# Editing a minibinder against a Paenibacillus NIPSNAP protein

Target, a NIPSNAP protein from Paenibacillus: MGIVFAEYRIDAASRTDYLTWAAVLKQEHARLEVYEGTEQPNLFVEIWSGLSDEEYAALKTARIGGGGGEASDGPADGRLDGWRTMERWVVGGRGKIHMWQFKPIEAEKA

Starting binder, 76 residues: GSSSSSADEEQQRLGEEGLRLLLENPGNQEEVREEFKRRYRRWYRRHEADEDDDEEEFEFYFKAGWQMLLIVYERQ

Folding the sequences together gives this model.
């Protein structure tokens, strides 16, 4: 179980569409928070909490993987707010979506 | 035509190494930030930079990456 970041810049002309899309996405995914840079307008960071390795792998594939042609049974359940919709708004396209995963540090000392 | 996951794996390792540097050097965050910035810049130039990217564009993305590391560090 870990924390996952997805970071990207949204084209200024698409900001309103993105915010509408992100609002629906947050309602559909209780583990998702979305933030905007305080000095970096239109830079957004998704923070996903409690994803398994399998969930992260599926999300990463859907967001930045090469095999994004199948839109069903993926981690993105919303049909109106599918990942293909938002990538059109990303400056530089899906290749400029940056994803990181971190896991809790294990307490090894007894 | 690149191998699909090499850049992604390198980015993932970059984040993990950055967090480890923070954990190992708790009194030296500025030194950690500069070392992480050097590593981030190398990755950025190799995999992300467009031909005409400048320092401002790099700083834009680097600053976000550093903030994400700090968030993870603070949650430890």
């Amino acid at each position: 179980m870990g924390i996952v970041f997805a970071e990207y810049r949204i084209d200024a002309a698409s900001r309103t569409d993105y915010l509408t899309w992100a609002a629906v996405l947050k309602q559909e995914h209780a583990r998702l928070e979305v933030y905007e840079g305080t000095e970096q307008p239109n830079l957004f960071v998704e923070i996903w909490s409690g994803l398994s390795d399998e969930e992260y792998a599926a999300l990463k594939t859907a967001r930045i993987g090469g095999g994004g042609g199948e839109a069903s049974d993926g981690p993105a359940d919303g049909r109106l707010d599918g990942w293909r919709t938002m990538e059109r708004w990303v400056v530089g396209g899906r290749g400029k979506i940056h994803m990181w995963q971190f896991k809790p540090i294990e307490a090894e000392k007894a | 035509g690149s191998s699909s996951s090499s850049a992604d794996e390198e980015q993932q390792r970059l984040g993990e190494e950055g967090l480890r540097l923070l954990l190992e050097n708790p009194g030296n965050q500025e030194e950690v930030r500069e070392e992480f910035k050097r590593r981030y810049r190398r990755w950025y130039r190799r995999h992300e930079a467009d031909e005409d990217d400048d320092e401002e564009e790099f700083e834009f993305y680097f600053k976000a990456g550093w903030q994400m590391l700090l968030i993870v560090y603070e949650r430890q």

The binder's three helices meet a site made largely of strands. There the target offers nonpolar Phe5, Leu43, Val45, Trp100 and Phe102 alongside charged Glu7 and Arg9, while its loops add Glu39, Lys96 and Ile105.

All structures and binding effects here are computed, and none has been tested experimentally. Each variant edits the template, the best binder so far.

## Phenylalanine 36 to isoleucine, arginine 75 to glutamate

What follows from removing a ring and reversing a charge?

Predicted binding is reduced. In the template, Phe36 rests against target Trp100 and Arg75 against target Ile3. The variant cannot be placed reliably, so its contacts are unknown.

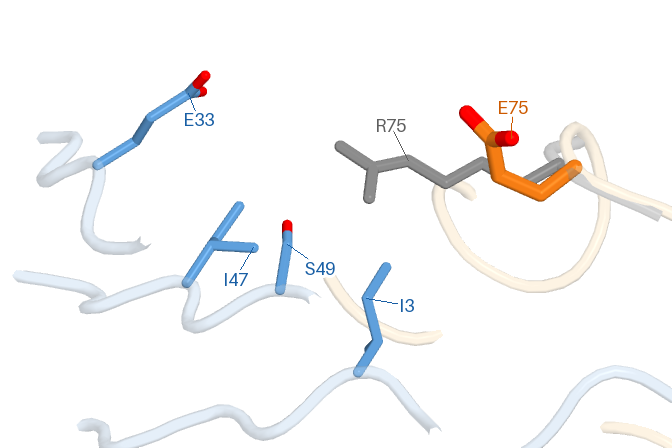
Arginine 75 to glutamate, with the old side chain gray, the new one orange, and target Ile3, Glu33, Ile47 and Ser49 blue. These views use one predicted model apiece and draw its polar contacts as dashes; some don't hold up in repeat predictions, and the text doesn't count them.

## Serine 6 to glutamate

Does a charge early in helix 1 matter?

Predicted binding is essentially unchanged. Neither side chain holds a contact with the target, and Ser6 stays.

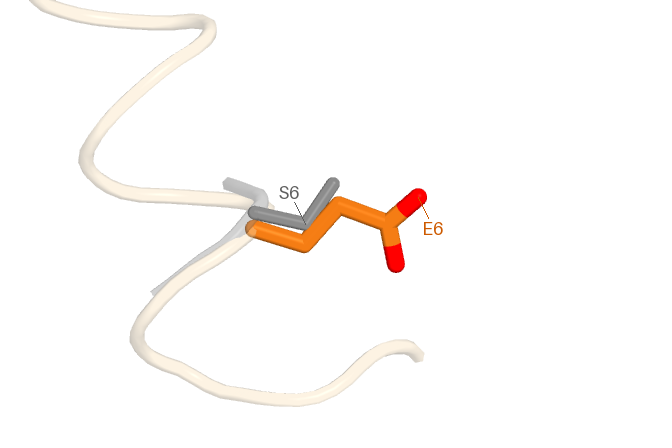
Serine 6 to glutamate, with no target residue close enough to draw.

## Glutamate 16 to isoleucine, tyrosine 40 to threonine

How do two branched side chains fare here?

The variant scores below the template. Glu16 only grazes target Phe102, and Tyr40 target Trp100. With no dependable model of the new complex, these faint contacts leave the decline unexplained.

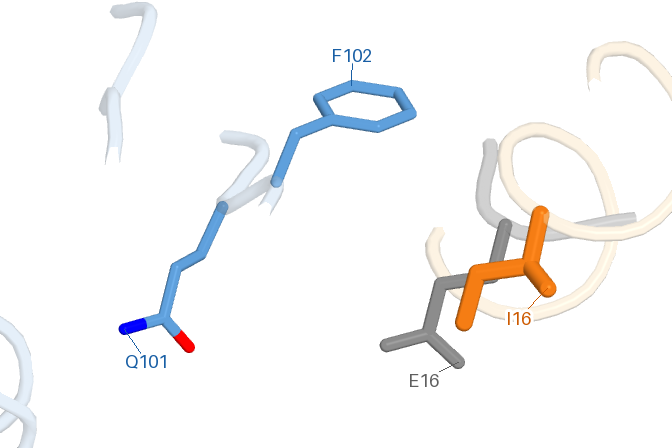
Glutamate 16 to isoleucine, beside target Gln101 and Phe102.

## Tyrosine 44 to tryptophan

What does a larger ring do in helix 2?

Predicted affinity holds about level. Tyrosine brushes target Lys96, and tryptophan also reaches target His98, but just as lightly. The template keeps Tyr44.

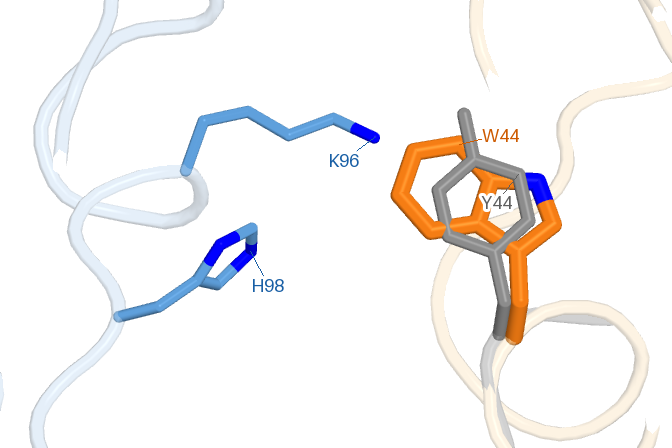
Tyrosine 44 to tryptophan, near target Lys96 and His98.

## Glutamine 12 to isoleucine, leucine 69 to alanine

What if helix 1 loses an amide while a helix 3 side chain shrinks?

Predicted affinity falls sharply. In the template, Gln12 hydrogen-bonds to the backbone of target Gln101, and Leu69 lies against target Trp100 and Phe102. Isoleucine's side chain cannot make that bond, and alanine covers less surface. Either loss could matter, but the variant's placement is too uncertain to tell.

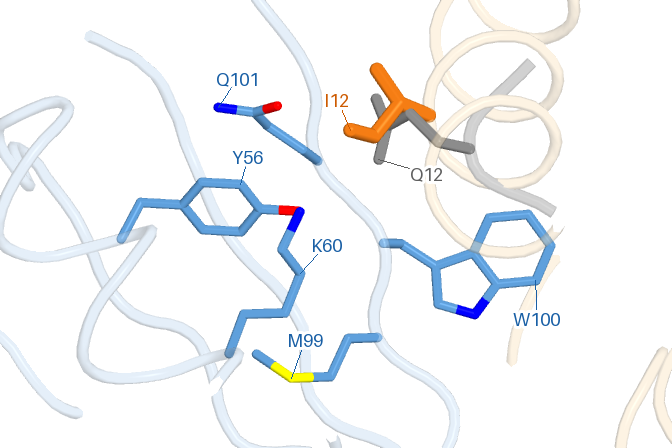
Glutamine 12 to isoleucine, among target Tyr56, Lys60, Trp100 and Gln101.

## Glutamate 48 to aspartate, glutamate 57 to arginine

What comes of shortening one acid and making another basic?

The variant scores about the same and is not adopted. Asp48 preserves the salt bridge to target Lys96 and hydrogen bond to target His98, adding a backbone hydrogen bond and packing. Arg57 replaces a salt bridge to target Arg9 with a like-charge encounter. Gain and loss may cancel.

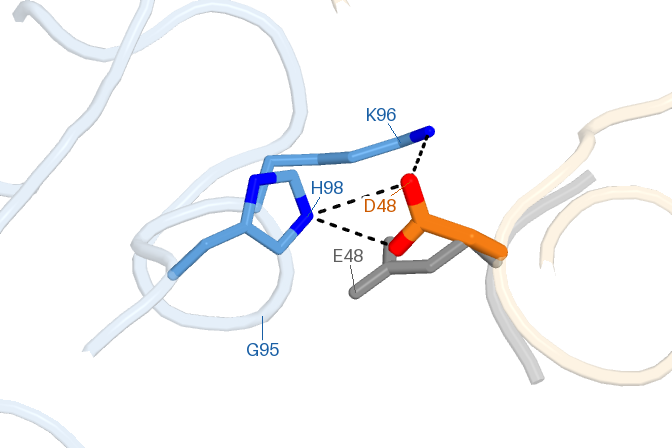
Glutamate 48 to aspartate, by target Gly95, Lys96 and His98.

## Glutamine 11 to leucine, valine 72 to alanine

How does a nonpolar residue at 11 combine with a smaller one at 72?

Predicted binding is improved, and both edits enter the template. Leu11 retains the backbone hydrogen bond and packing with target Trp100 and adds target His98. Ala72 keeps target Phe102 but, in this model, loses target Phe5. Leucine's wider coverage of rings may help, though neither edit is tested alone.

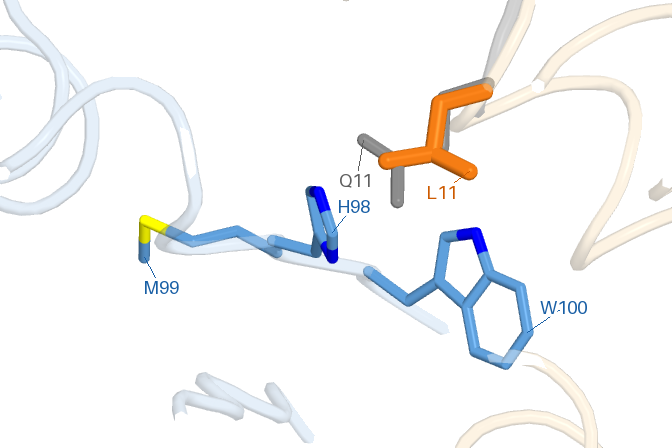
Glutamine 11 to leucine, alongside target His98, Met99 and Trp100.

## Methionine 68 to asparagine

What happens with a polar residue amid the interface?

Predicted affinity rises, and Asn68 is carried forward. Methionine presses against target Phe5, Glu7, Val45 and Trp100. Asparagine keeps the nonpolar neighbors and hydrogen-bonds to Glu7, plausibly giving that carboxylate a more suitable partner. Binder Asp8 also gains a salt bridge to target Lys60.

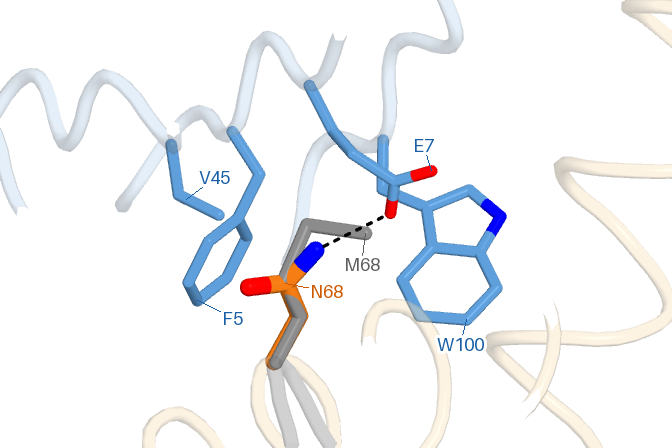
Methionine 68 to asparagine, among target Phe5, Glu7, Val45 and Trp100.

## Glycine 1 to leucine, glutamate 16 to proline

What do a terminal leucine and a proline in helix 1 bring?

This variant is predicted to bind worse. Position 1 still has no lasting target contact, and Pro16 skims target Gln101 as well as Phe102. Binder Leu11 and Gln12 lose their backbone hydrogen bonds with target Trp100 and Gln101, although Gln12 gains a bond to target Tyr56. Proline may distort the helix.

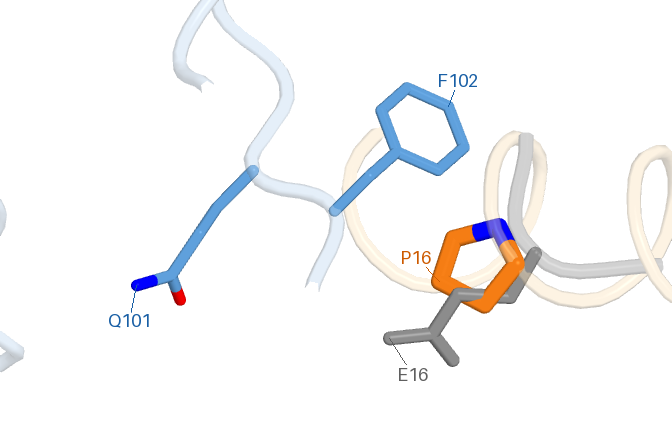
Glutamate 16 to proline, beside target Gln101 and Phe102.

## Leucine 23 to valine

Does side-chain length matter at 23?

Predicted binding hardly moves. Both residues touch target Ile105, so the shorter one seems sufficient. The template stays as it is.

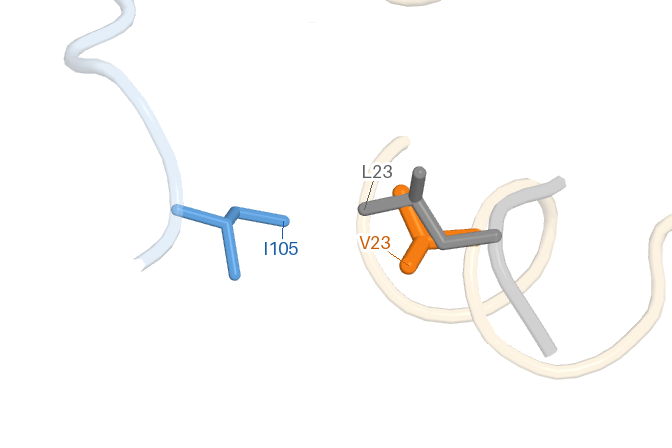
Leucine 23 to valine, next to target Ile105.

## Glycine 15 to methionine, glutamate 16 to valine

How do adjacent nonpolar side chains fare in helix 1?

The calculation favors the pair, which joins the template. Gly15 scarcely reaches target Trp100 and Phe102, whereas Met15 settles against both, probably filling a gap. Position 16 remains peripheral. Elsewhere, binder Arg75 gains a hydrogen bond to target Tyr35 and binder Asp8 loses its salt bridge, among other shifts, so the cause is not isolated.

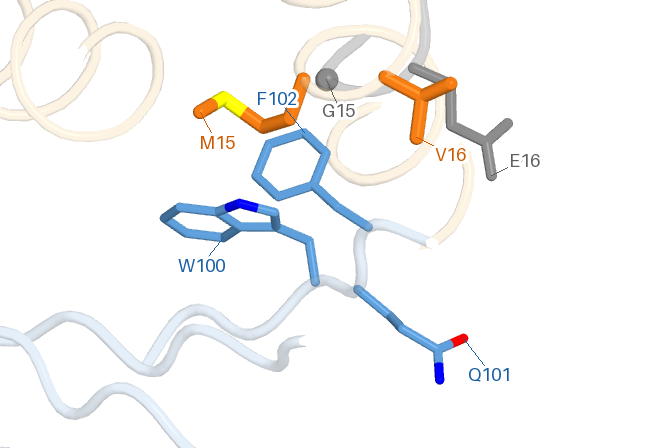
Glycine 15 to methionine and glutamate 16 to valine, with target Trp100, Gln101 and Phe102.

## Methionine 15 to isoleucine, tyrosine 61 to phenylalanine

What results from adding a branch and removing a hydroxyl?

The variant scores far below the template. Ile15 still meets target Trp100 and Phe102, while Phe61 keeps target Leu43 but loses target Arg9. Tyrosine's hydroxyl may suit that arginine, and flexible methionine may fit the rings better, but the contacts hardly explain so large a drop.

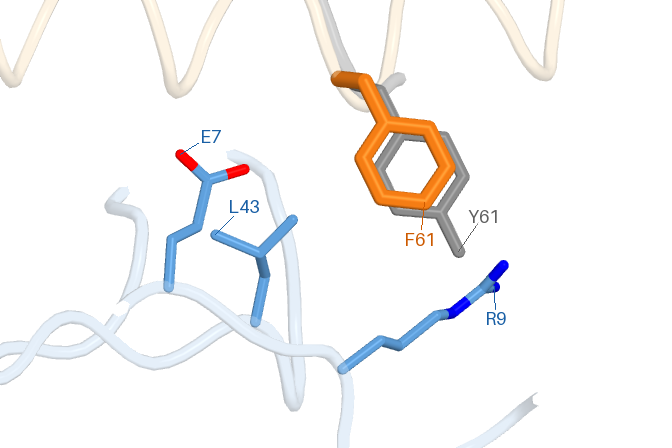
Tyrosine 61 to phenylalanine, near target Glu7, Arg9 and Leu43.

## Valine 16 to phenylalanine, alanine 64 to valine

What does extra bulk at both positions do?

Predicted binding is reduced. Phe16 merely grazes target Phe102, and Val64 meets target Gln40 and Leu43 just as alanine does. Neither finds a new partner, and valine may crowd a tight spot.

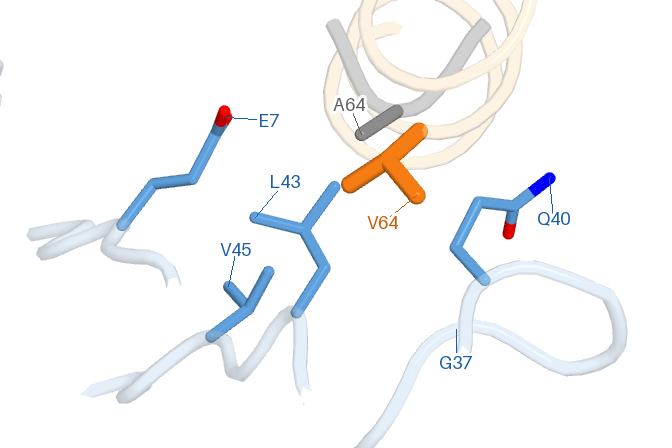
Alanine 64 to valine, among target Glu7, Gln40, Leu43 and Val45.

## Leucine 23 to valine, histidine 47 to phenylalanine

How does Val23 fare alongside a helix 2 edit?

The variant scores above the template and replaces it. Val23 keeps target Ile105, and neither residue at 47 steadily touches the target. Binder Leu19 and Gln76 gain contacts with that same Ile105, and binder Lys63 forms a salt bridge with target Glu39. Since Val23 alone is neutral on an earlier template, Phe47 may contribute indirectly.

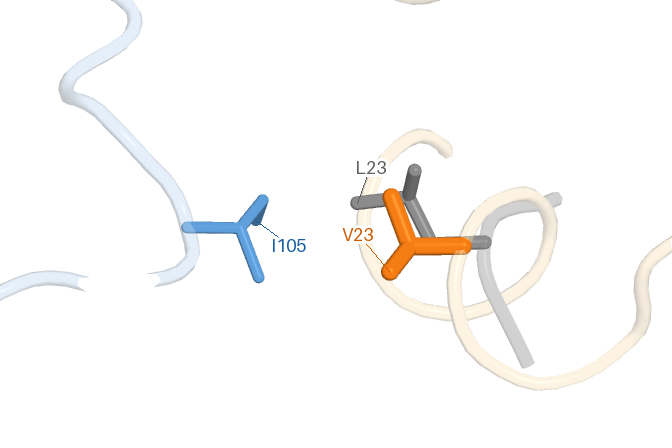
Leucine 23 to valine, beside target Ile105.

## Tryptophan 43 to phenylalanine, alanine 64 to serine

What is the effect of a smaller ring and an added hydroxyl?

The calculation disfavors them. Phe43 loses tryptophan's contact with target His98. Ser64 keeps target Leu43 and trades packing against target Gln40 for a hydrogen bond to target Glu7, while binder Tyr61 loses its bond to target Arg9. The new bond apparently does not repay the losses.

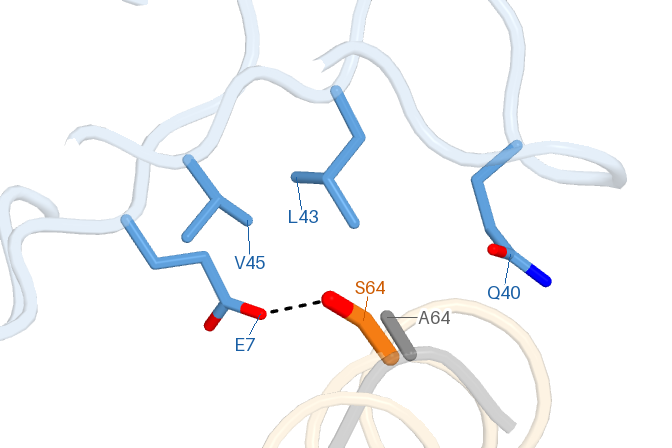
Alanine 64 to serine, among target Glu7, Gln40, Leu43 and Val45.

## Isoleucine 71 to phenylalanine, alanine 72 to arginine

What happens when two neighbors in helix 3 grow?

Predicted affinity falls steeply. In the template, Ile71 nestles against target Phe5 and Ile47, and Ala72 against target Phe5 and Phe102. No trustworthy arrangement emerges for the variant, but bulk or charge could disrupt this nonpolar patch.

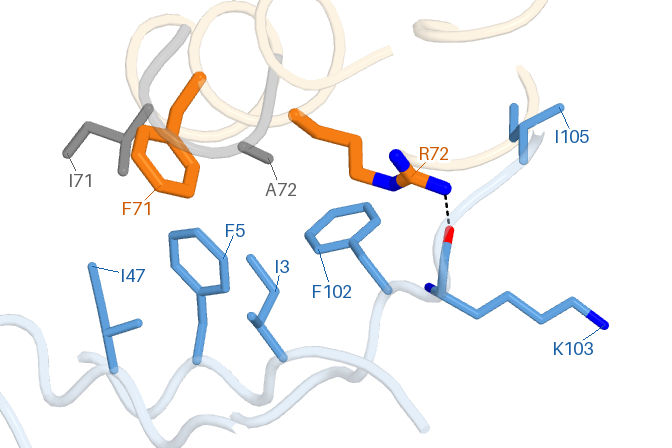
Isoleucine 71 to phenylalanine and alanine 72 to arginine, with target Ile3, Phe5, Ile47 and Phe102.

## What this target wants

The best design is predicted to bind far better than the start. It carries Leu11, Met15, Val16, Val23, Phe47, Asn68 and Ala72.

Final binder: GSSSSSADEELQRLMVEGLRLLVENPGNQEEVREEFKRRYRRWYRRFEADEDDDEEEFEFYFKAGWQNLLIAYERQ

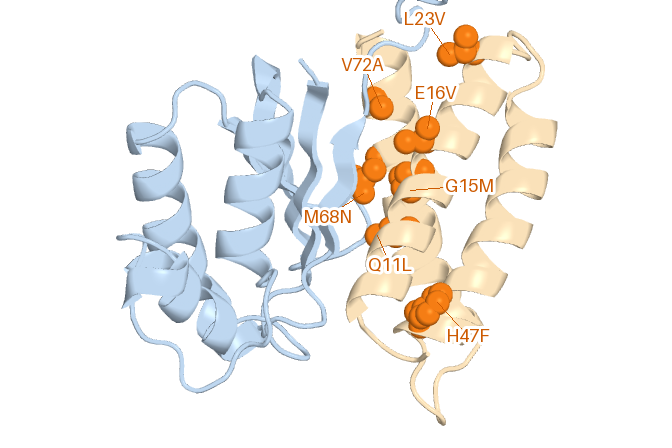
The final complex, with the target pale blue, the binder pale orange and the changed side chains as orange spheres.

The predictions favor nonpolar cover for target Trp100, Phe102 and Phe5, supplied by binder Leu11, Met15, Leu19, Leu69 and Ile71, with small alanines at 64 and 72. Either leucine or valine at binder position 23 suits target Ile105.

They also favor matched polar partners, most clearly binder Asn68 for target Glu7. Binder Gln12 bonds to the target backbone, an acid at binder position 48 pairs with target Lys96, and binder Glu57 and Tyr61 engage target Arg9.

The calculations discourage proline within helix 1, replacing alanine at 64, bulk or charge at 71 and 72, and trimming binder Phe36, Trp43, Tyr61 or Leu69. These cautions all come from paired edits, so each remains tentative.